# Mutating a nanobody against adenosylmethionine decarboxylase

An aspartate sits amid the hydrophobic side chains of a helical surface on the target, adenosylmethionine decarboxylase from Rhodobacterales. The binder facing it is a nanobody. All structures and outcomes here are computed predictions, not measurements.

Target sequence: MHYTPGTHILLDLHDAHHLNEVETIRKVMLDAAHEVGAHVVDQKFHVFGGGAGVTGVVLLRESHISIHTWPESCFAAVDIFLCGGLSADPAIDLMRRVLRAGRVEVTKVTRGQNRDTPAG

Starting nanobody: QVKLQESGGGLVQPGGSLRLSCASSVPLSDFTSMGWYRQAPGKQRELVAGINFVSLTKYADSVKGRFTISRDDAKNTVFLQMNSLTTEDTAVYYCNARMWEGVRLNGYWGQGTQVTVSS

Modelled complex:
């Protein structure tokens, strides 16, 4: 495998739903990986109990997707790290739609870019 | 157990239309993707049309502009509207859907429905 600069997408999902439903969260995370053309190699999800939310990760051949939810605040933090050739847009749309987020804030960070390359 | 059941096949004249239905025993939201494939005698099964969660569709070049895939989540049903049919469209049409089991993306198939286009 050859390293290329990648994009780290941070999603803040506000007024979101289904945030204590581990099977819903697992499915949307796996589906997001599929929609961006990534290959899933492993997954791990933990339910905190008492309605306190879910944390989880989907491991990809060259990257990952992760989530942490706070049902009591209707908030989820998602990160999507993809190889430079893959777009996260399908995953962002899927997460928003499935978790019914009222507002989504997206931050993009280029990882491994050389000095003087503009941040995208 | 996931079950997919096709219907709507039959005999039709060239230039005619048919609408295929695929009823699912589980909510369509459980699937990652759904689609229609076809297999003519002596040929490999080929993708005809696919649809995913965000209703993004794709079509085989041979059917673009003539066929339309759609879904109705309330009815747990996927449709294939087939217009301007030709004899080259004669095949058994299969419904397919994919769902995660662990990290494996499993495919499910219906029994197939025959479409025959002839004079």
């Amino acid at each position: 495998m050859h390293y290329t600069p990648g994009t780290h997408i941070l999603l803040d999902l506000h007024d979101a739903h289904h945030l204590n439903e581990v099977e819903t969260i697992r499915k949307v995370m796996l589906d997001a990986a599929h929609e961006v053309g990534a290959h899933v190699v492993d997954q791990k999800f933990h339910v905190f109990g008492g309605g306190a939310g879910v944390t989880g990760v989907v491991l990809l051949r060259e990257s990952h997707i992760s989530i942490h939810t706070w049902p009591e605040s209707c908030f989820a933090a998602v990160d999507i790290f993809l190889c430079g050739g893959l777009s996260a847009d399908p995953a962002i749309d899927l997460m928003r739609r499935v978790l019914r987020a009222g507002r989504v804030e997206v931050t993009k960070v280029t990882r491994g870019q050389n000095r003087d390359t503009p941040a995208g | 157990q996931v079950k997919l059941q096709e219907s709507g096949g039959g005999l039709v004249q060239p230039g005619g239309s048919l609408r295929l239905s695929c009823a699912s025993s589980v909510p369509l939201s459980d699937f990652t993707s759904m689609g229609w494939y076809r297999q003519a005698p002596g040929k490999q099964r080929e993708l005809v049309a696919g649809i995913n969660f965000v209703s993004l569709t794709k079509y085989a070049d041979s059917v673009k502009g003539r066929f339309t895939i759609s879904r109705d989540d309330a009815k747990n049903t996927v449709f294939l509207q087939m217009n301007s049919l030709t004899t080259e469209d004669t095949a058994v049409y299969y419904c397919n859907a994919r769902m995660w089991e662990g990290v494996r993306l499993n495919g499910y198939w219906g029994q197939g429905t025959q479409v025959t286009v002839s004079s």

Numbering is sequential along each chain, not by an antibody scheme. Initially, binder Thr32 and Trp100 hydrogen-bond to that aspartate, target Asp31. The binder's CDR2 loop rests on target Leu94, while CDR3 reaches His34 and the stretch from Val40 to Gln43. Every mutation is in the binder.

## Variant 1

True or false: compared with the start, p.Gly107Tyr changes binding very little?

False; predicted binding improves greatly, making this the running best. Glycine at this CDR3 position has no stable contact, while tyrosine grazes target His34. Elsewhere, binder Phe53 trades target Asp31 for Thr24 and Val28, and binder Val54 gains target Val98. CDR1 loses a backbone hydrogen bond to target Lys27 and packing against His34. Better hydrophobic seating of CDR2 may matter more than the tyrosine's own contact.

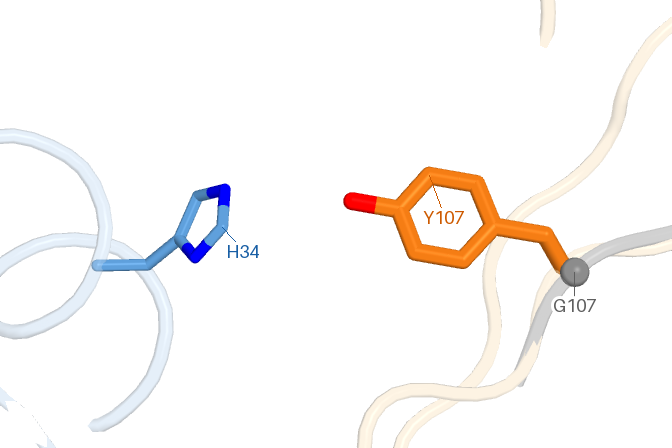
The p.Gly107Tyr site, with the old residue gray, the new one orange and target His34 blue. Here and below, any dashes link polar atoms that lie close in one sampled model; the discussion ignores those that don't recur across predictions.

## Variant 2

Is the p.Val54Phe + p.Trp100Phe variant a poorer binder than the running best?

Yes, it is predicted to be far poorer. In CDR2, Val54 lies against target Val98; in CDR3, Trp100 covers target Leu30 and His34 and hydrogen-bonds to Asp31. The variant cannot be placed reliably. Phenylalanine lacks tryptophan's ring NH and may crowd position 54, so either mutation could be responsible.

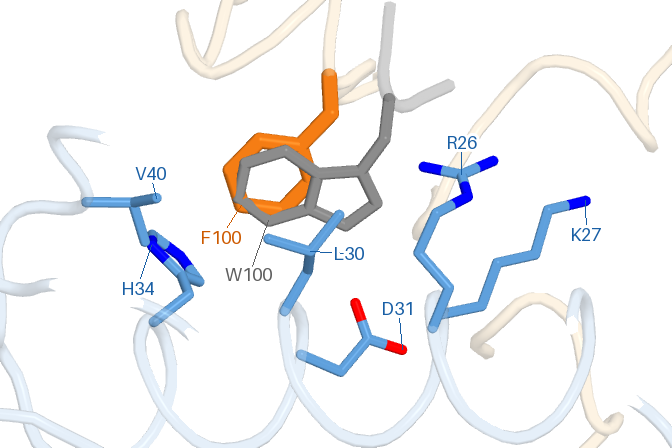
The p.Trp100Phe site with target Leu30, Asp31 and His34.

## Variant 3

What do you predict for complex formation with p.Phe31Asp + p.Phe53Tyr?

It is predicted to be strongly disfavoured, with no dependable arrangement. Phe31 in CDR1 only brushes target Lys27, whereas Phe53 in CDR2 nestles among target Thr24, Lys27, Val28 and Val98. Burying a hydroxyl there could be costly, as could adding negative charge near target Asp31.

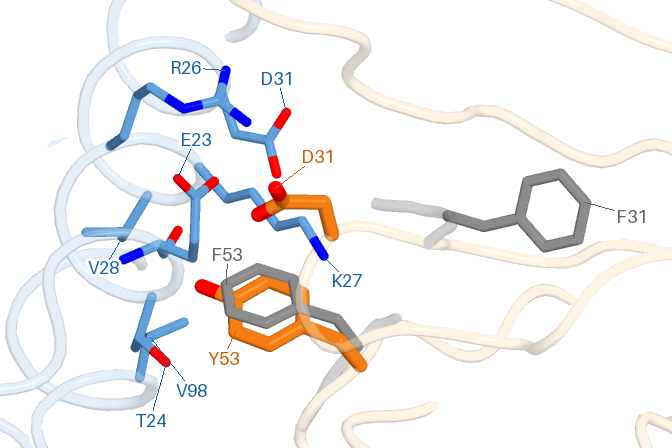
The p.Phe31Asp + p.Phe53Tyr variant overlaid on the earlier pose, with target Thr24, Lys27, Val28 and Val98.

## Variant 4

Is the effect of p.Asp30Arg + p.Thr32Pro on affinity positive, negative or null?

Strongly negative in the prediction, which leaves the binder's position uncertain. In CDR1, Asp30 skims target Lys27, and Thr32 hydrogen-bonds to target Asp31. Arginine may repel the lysine, while proline removes the hydroxyl and constrains the backbone; their effects cannot be separated.

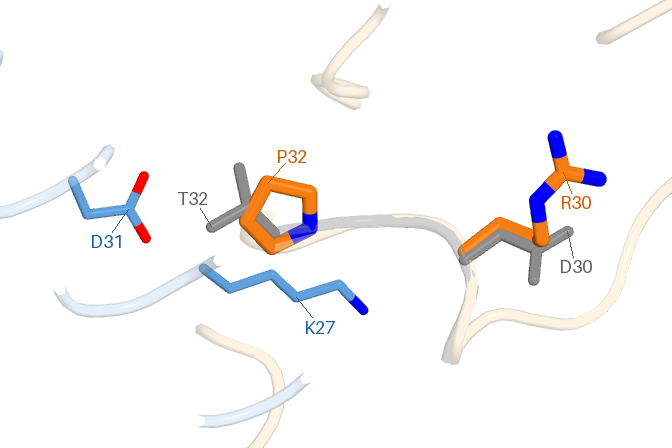
The p.Asp30Arg + p.Thr32Pro variant overlaid on the earlier pose, with target Lys27 and Asp31.

## Variant 5

True or false: compared with the running best, p.Val103Asn changes binding very little?

False; predicted binding deteriorates sharply. Val103 in CDR3 lies along target Val40, Val41, Asp42 and Gln43, but with asparagine no convincing complex emerges. In this sequence background, the polar amide apparently fails to replace valine's nonpolar packing.

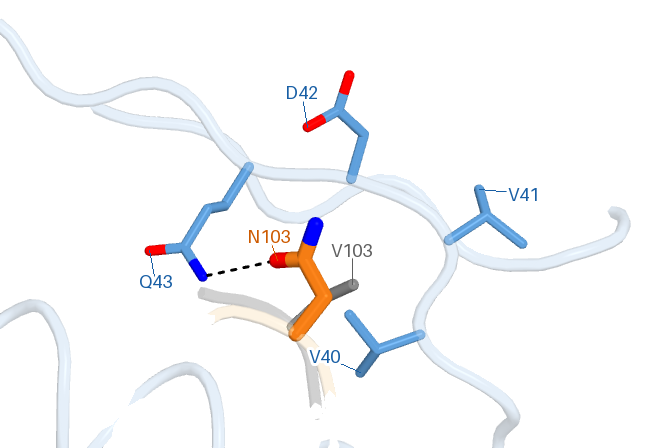
The p.Val103Asn site with target Val40 through Gln43.

## Variant 6

Is the p.Asp30Leu variant a poorer binder than the running best?

No, it is predicted to bind far better and becomes the running best. Leucine, like aspartate, only grazes target Lys27 from CDR1, so contacts do not explain the gain. Removing a negative charge near the helix bearing target Asp31 may help.

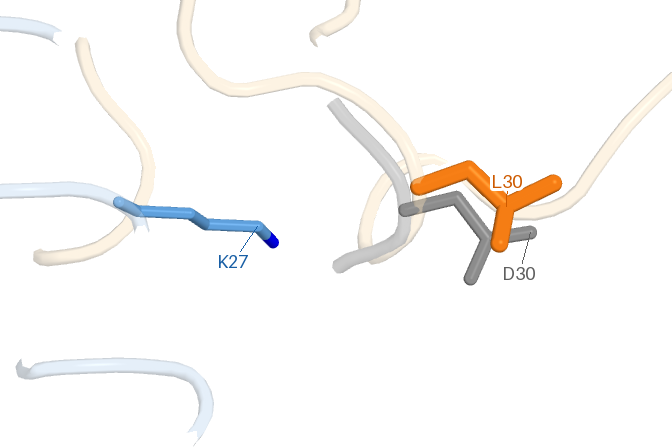
The p.Asp30Leu site with target Lys27.

## Variant 7

What do you predict for complex formation with p.Leu56Gln + p.Trp100Phe?

It is predicted to be heavily disfavoured, and the new contacts are uncertain. Leu56 in CDR2 leans on target Arg97 and Val98, where a polar glutamine may fit less well. Replacing binder Trp100 again removes a hydrogen-bond donor for target Asp31, although neither mutation is tested alone.

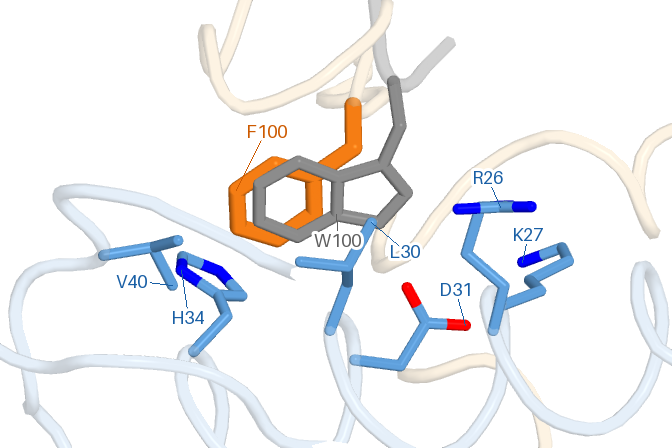
The p.Trp100Phe site with target Leu30, Asp31, His34 and Val40.

## Variant 8

Is the effect of p.Thr32His on affinity positive, negative or null?

The predicted effect is strongly negative. Binder Thr32 both touches and hydrogen-bonds to target Asp31, whereas the histidine variant finds no reliable placement. Histidine can also donate a hydrogen bond, but its ring probably cannot reproduce the fit of a small hydroxyl.

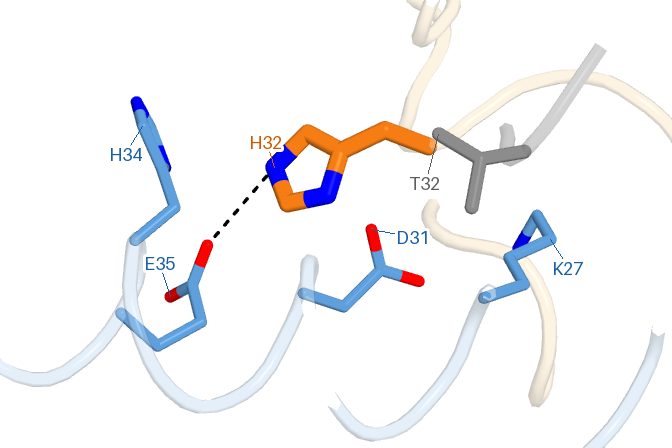
The p.Thr32His site with target Lys27, Asp31, His34 and Glu35.

## Variant 9

True or false: compared with the running best, p.Val54Lys changes binding very little?

False; computed binding deteriorates greatly, leaving no well-defined complex. Binder Val54 meets target Val98 in a compact hydrophobic contact. A long, charged lysine would probably lose water there without adequate compensation.

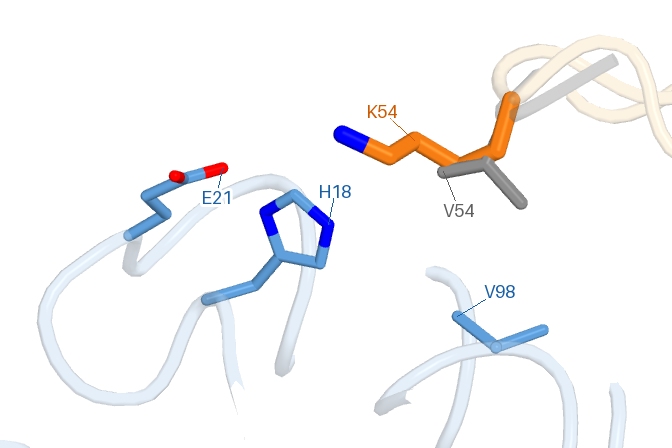
The p.Val54Lys variant overlaid on the earlier pose, with target His18, Glu21 and Val98.

## Variant 10

Is the p.Tyr107Phe variant a poorer binder than the running best?

Yes, it is predicted to be poorer. Binder Tyr107 lightly touches target His34, while phenylalanine keeps no consistent contact. Only the hydroxyl differs, suggesting that it offers a useful polar interaction with the histidine.

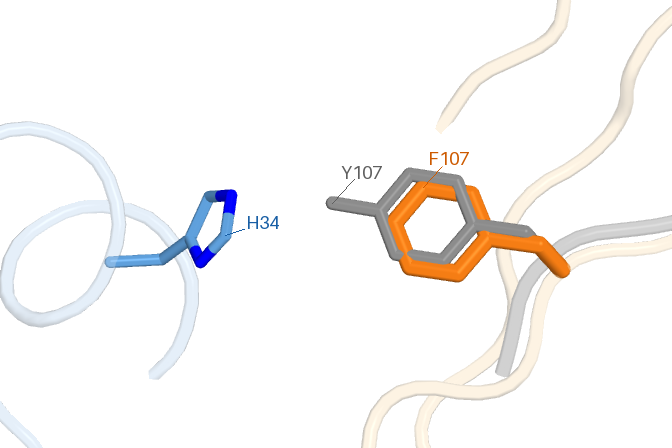
The p.Tyr107Phe site with target His34.

## Variant 11

What do you predict for complex formation with p.Met99Arg + p.Val103Asn?

It is predicted to be favoured, and both CDR3 mutations enter the running best. Asn103 retains valine's packing against target Val40, Val41 and Asp42, and hydrogen-bonds to the Val41 backbone and to Gln43. Amides suit such exposed strand edges. Binder position 99 makes no lasting target contact before or after.

The same asparagine fares badly in variant 5, so its value seems to depend on binder Arg99, binder Leu30 or both. Neither new mutation can take sole credit.

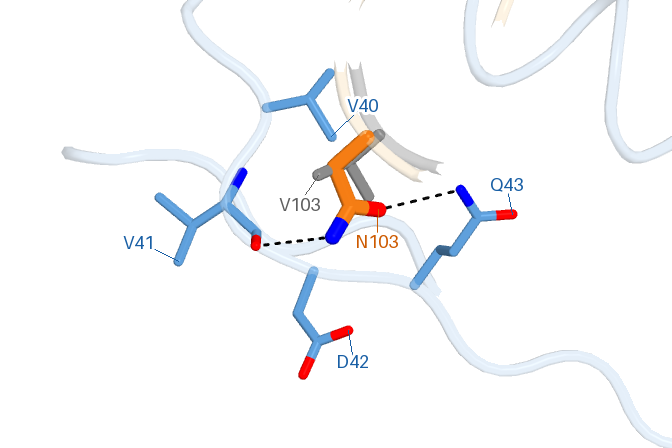
The p.Val103Asn site with target Val40, Val41, Asp42 and Gln43.

## Variant 12

Is the effect of p.Gly102His + p.Leu105Phe on affinity positive, negative or null?

Strongly negative, as modelled. In CDR3, His102 loses glycine's backbone hydrogen bond to target Gln43, while Phe105 keeps leucine's contact with target His34 and adds target Leu30. Binder Lys58 and Arg98 gain salt bridges to target Glu35 and Asp31, respectively. However, binder Trp100 loses its hold on target Asp31 and His34, and binder Asn103 leaves target Val40. The bulkier loop seems to displace interactions worth more than those it creates.

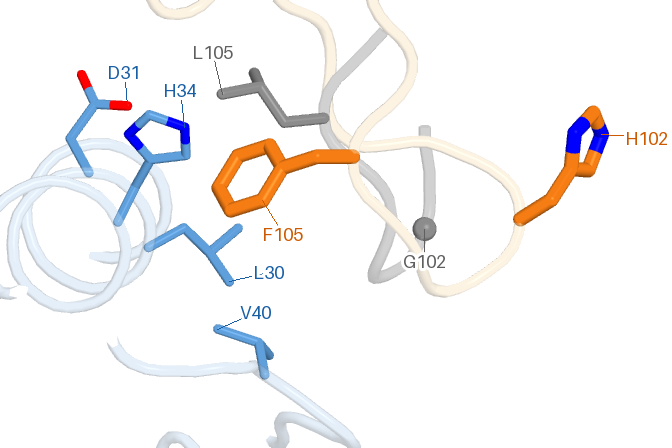
The p.Gly102His + p.Leu105Phe sites with target Leu30, Asp31, His34 and Val40.

## Variant 13

True or false: compared with the running best, p.Gly102Pro + p.Asn103Gln changes binding very little?

False; predicted binding deteriorates. Proline preserves the backbone hydrogen bond to target Gln43. Glutamine still lies along the target strand, but hydrogen-bonds to Asp42 instead of Val41 and Gln43. Its extra length may misplace the amide, or proline may strain the loop.

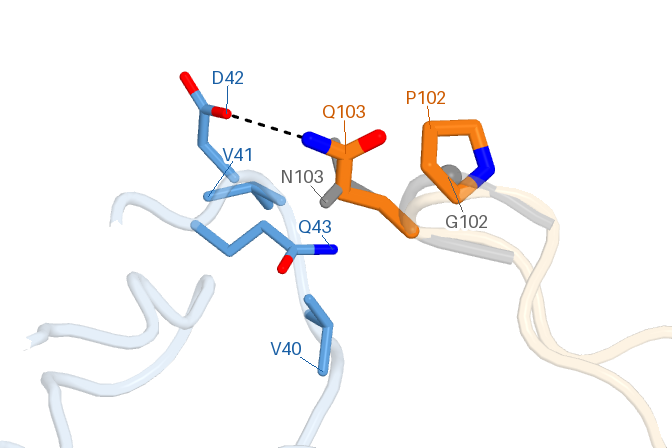
The p.Gly102Pro + p.Asn103Gln sites with target Val40 through Gln43.

## Variant 14

Is the p.Phe53Leu variant a poorer binder than the running best?

Yes, its predicted binding is much poorer. Binder Phe53 spans target Thr24, Lys27, Val28 and Val98, whereas leucine sits against Asp31 and Leu94. Binder Val54 and Leu56 both lose target Val98. The aromatic ring appears to hold CDR2 in position across the helices.

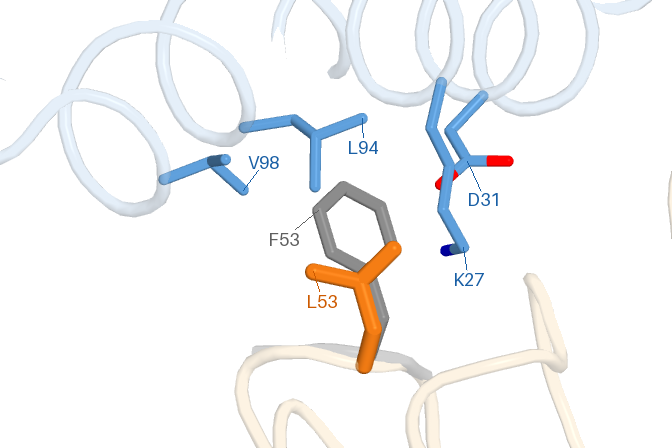
The p.Phe53Leu site, with the old binder overlaid on the new pose beside target Lys27, Asp31, Leu94 and Val98.

## Variant 15

What do you predict for complex formation with p.Trp100Leu?

It is predicted to be strongly disfavoured, without a trustworthy bound position. Binder Trp100 now covers target Leu30, His34 and Val40 while hydrogen-bonding to Asp31. Leucine offers neither the broad ring nor the donor. This single mutation isolates the tryptophan's importance, though not which feature matters more.

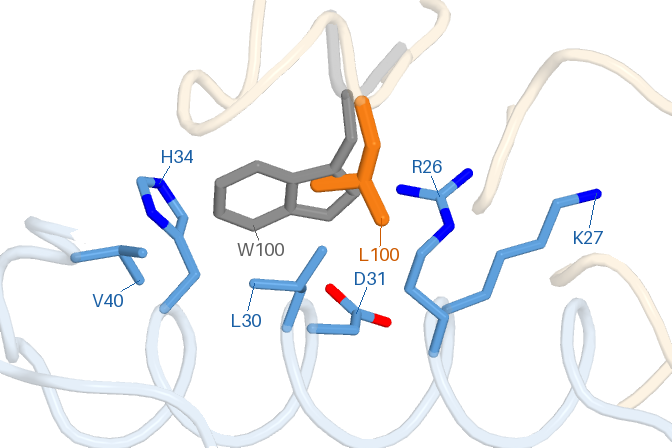
The p.Trp100Leu site with target Leu30, Asp31, His34 and Val40.

## Variant 16

Is the effect of p.Phe53Tyr + p.Arg98Ala on affinity positive, negative or null?

The computed effect is strongly negative. Tyr53 reduces phenylalanine's packing to a glancing contact with target Lys27, and binder Val54 and Leu56 lose target Val98. In CDR3, Ala98 gives up arginine's faint contacts with target His34 and Glu35. The CDR2 shift resembles variant 14, hinting that the hydroxyl fits poorly, but losing arginine may contribute.

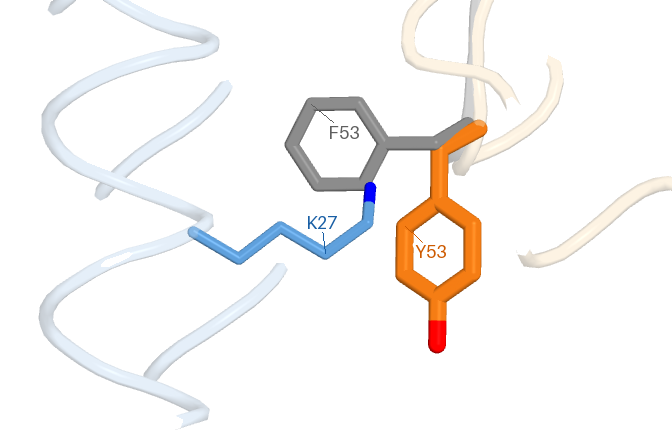
The p.Phe53Tyr site, with the old binder overlaid on the new pose beside target Lys27.

## Variant 17

True or false: compared with the running best, p.Leu56Phe changes binding very little?

False; modelled binding deteriorates severely. Phenylalanine keeps leucine's contact with target Arg97 but exchanges target Val98 for target Arg100. The larger, flat ring seems unable to reach the valine as branched leucine does.

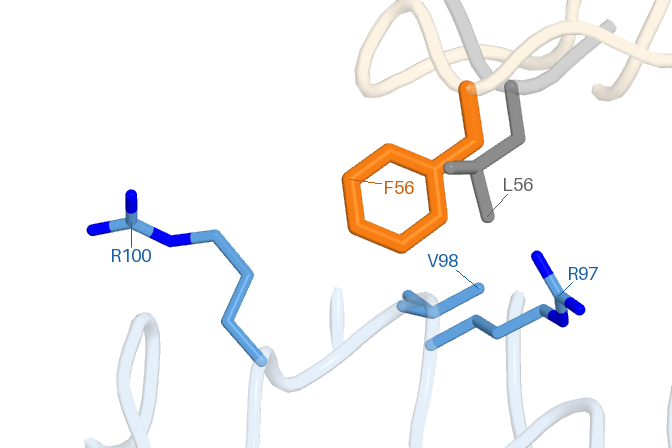
The p.Leu56Phe site with target Arg97, Val98 and Arg100.

## Variant 18

Is the p.Val54Arg + p.Trp100Ala variant a poorer binder than the running best?

Yes, it is predicted to be far poorer, and no credible complex results. Arginine brings charge to the hydrophobic contact with target Val98, while alanine removes the ring serving target Leu30, Asp31, His34 and Val40. Variants 9 and 15 suggest that either could be damaging.

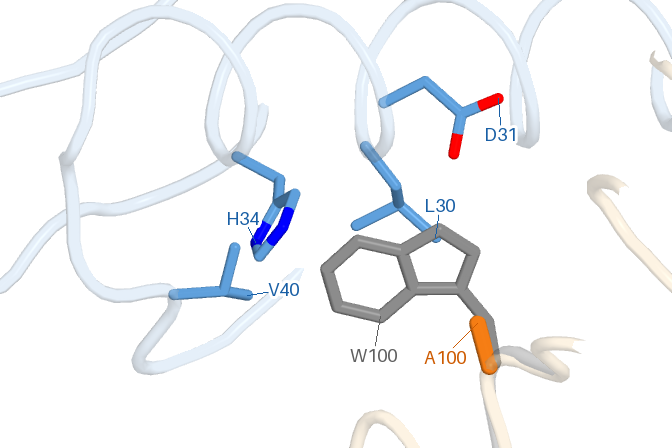
The p.Trp100Ala site overlaid on the earlier pose, with target Leu30, Asp31, His34 and Val40.

## The overall best

Variant 11 is the best design, carrying p.Asp30Leu + p.Met99Arg + p.Val103Asn + p.Gly107Tyr. It is predicted to bind far better than the start, with a confidently modelled interface.

Final sequence: QVKLQESGGGLVQPGGSLRLSCASSVPLSLFTSMGWYRQAPGKQRELVAGINFVSLTKYADSVKGRFTISRDDAKNTVFLQMNSLTTEDTAVYYCNARRWEGNRLNYYWGQGTQVTVSS

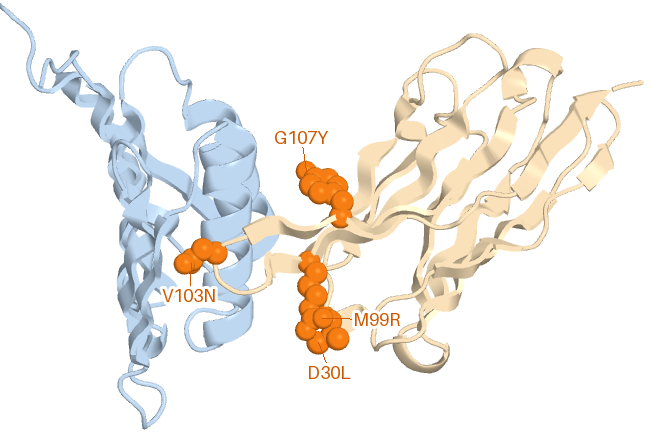
The whole final complex, with the target pale blue, the binder pale orange and side chains that differ from the start as orange spheres.

## What this target wants from a binder

The predictions favour meeting target Asp31 with two neutral donors: a small threonine at binder position 32 and tryptophan at 100, whose ring also covers target Leu30, His34 and Val40. Around target Val98, they favour a closely fitted hydrophobic CDR2, with Phe53, Val54 and Leu56.

Along the target strand, they favour binder Gly102 and the short amide of Asn103, the latter seen to work only alongside binder Leu30 and Arg99. Tyrosine is preferred at binder position 107, where it hydrogen-bonds to target His34 in the final model, and leucine is preferred to aspartate at binder position 30.

In the binder, the predictions argue against shrinking Trp100, replacing Phe53, putting charge at 54, or introducing rings at 32 or 56. New contacts, even salt bridges, are not expected to pay for dislodging these anchors.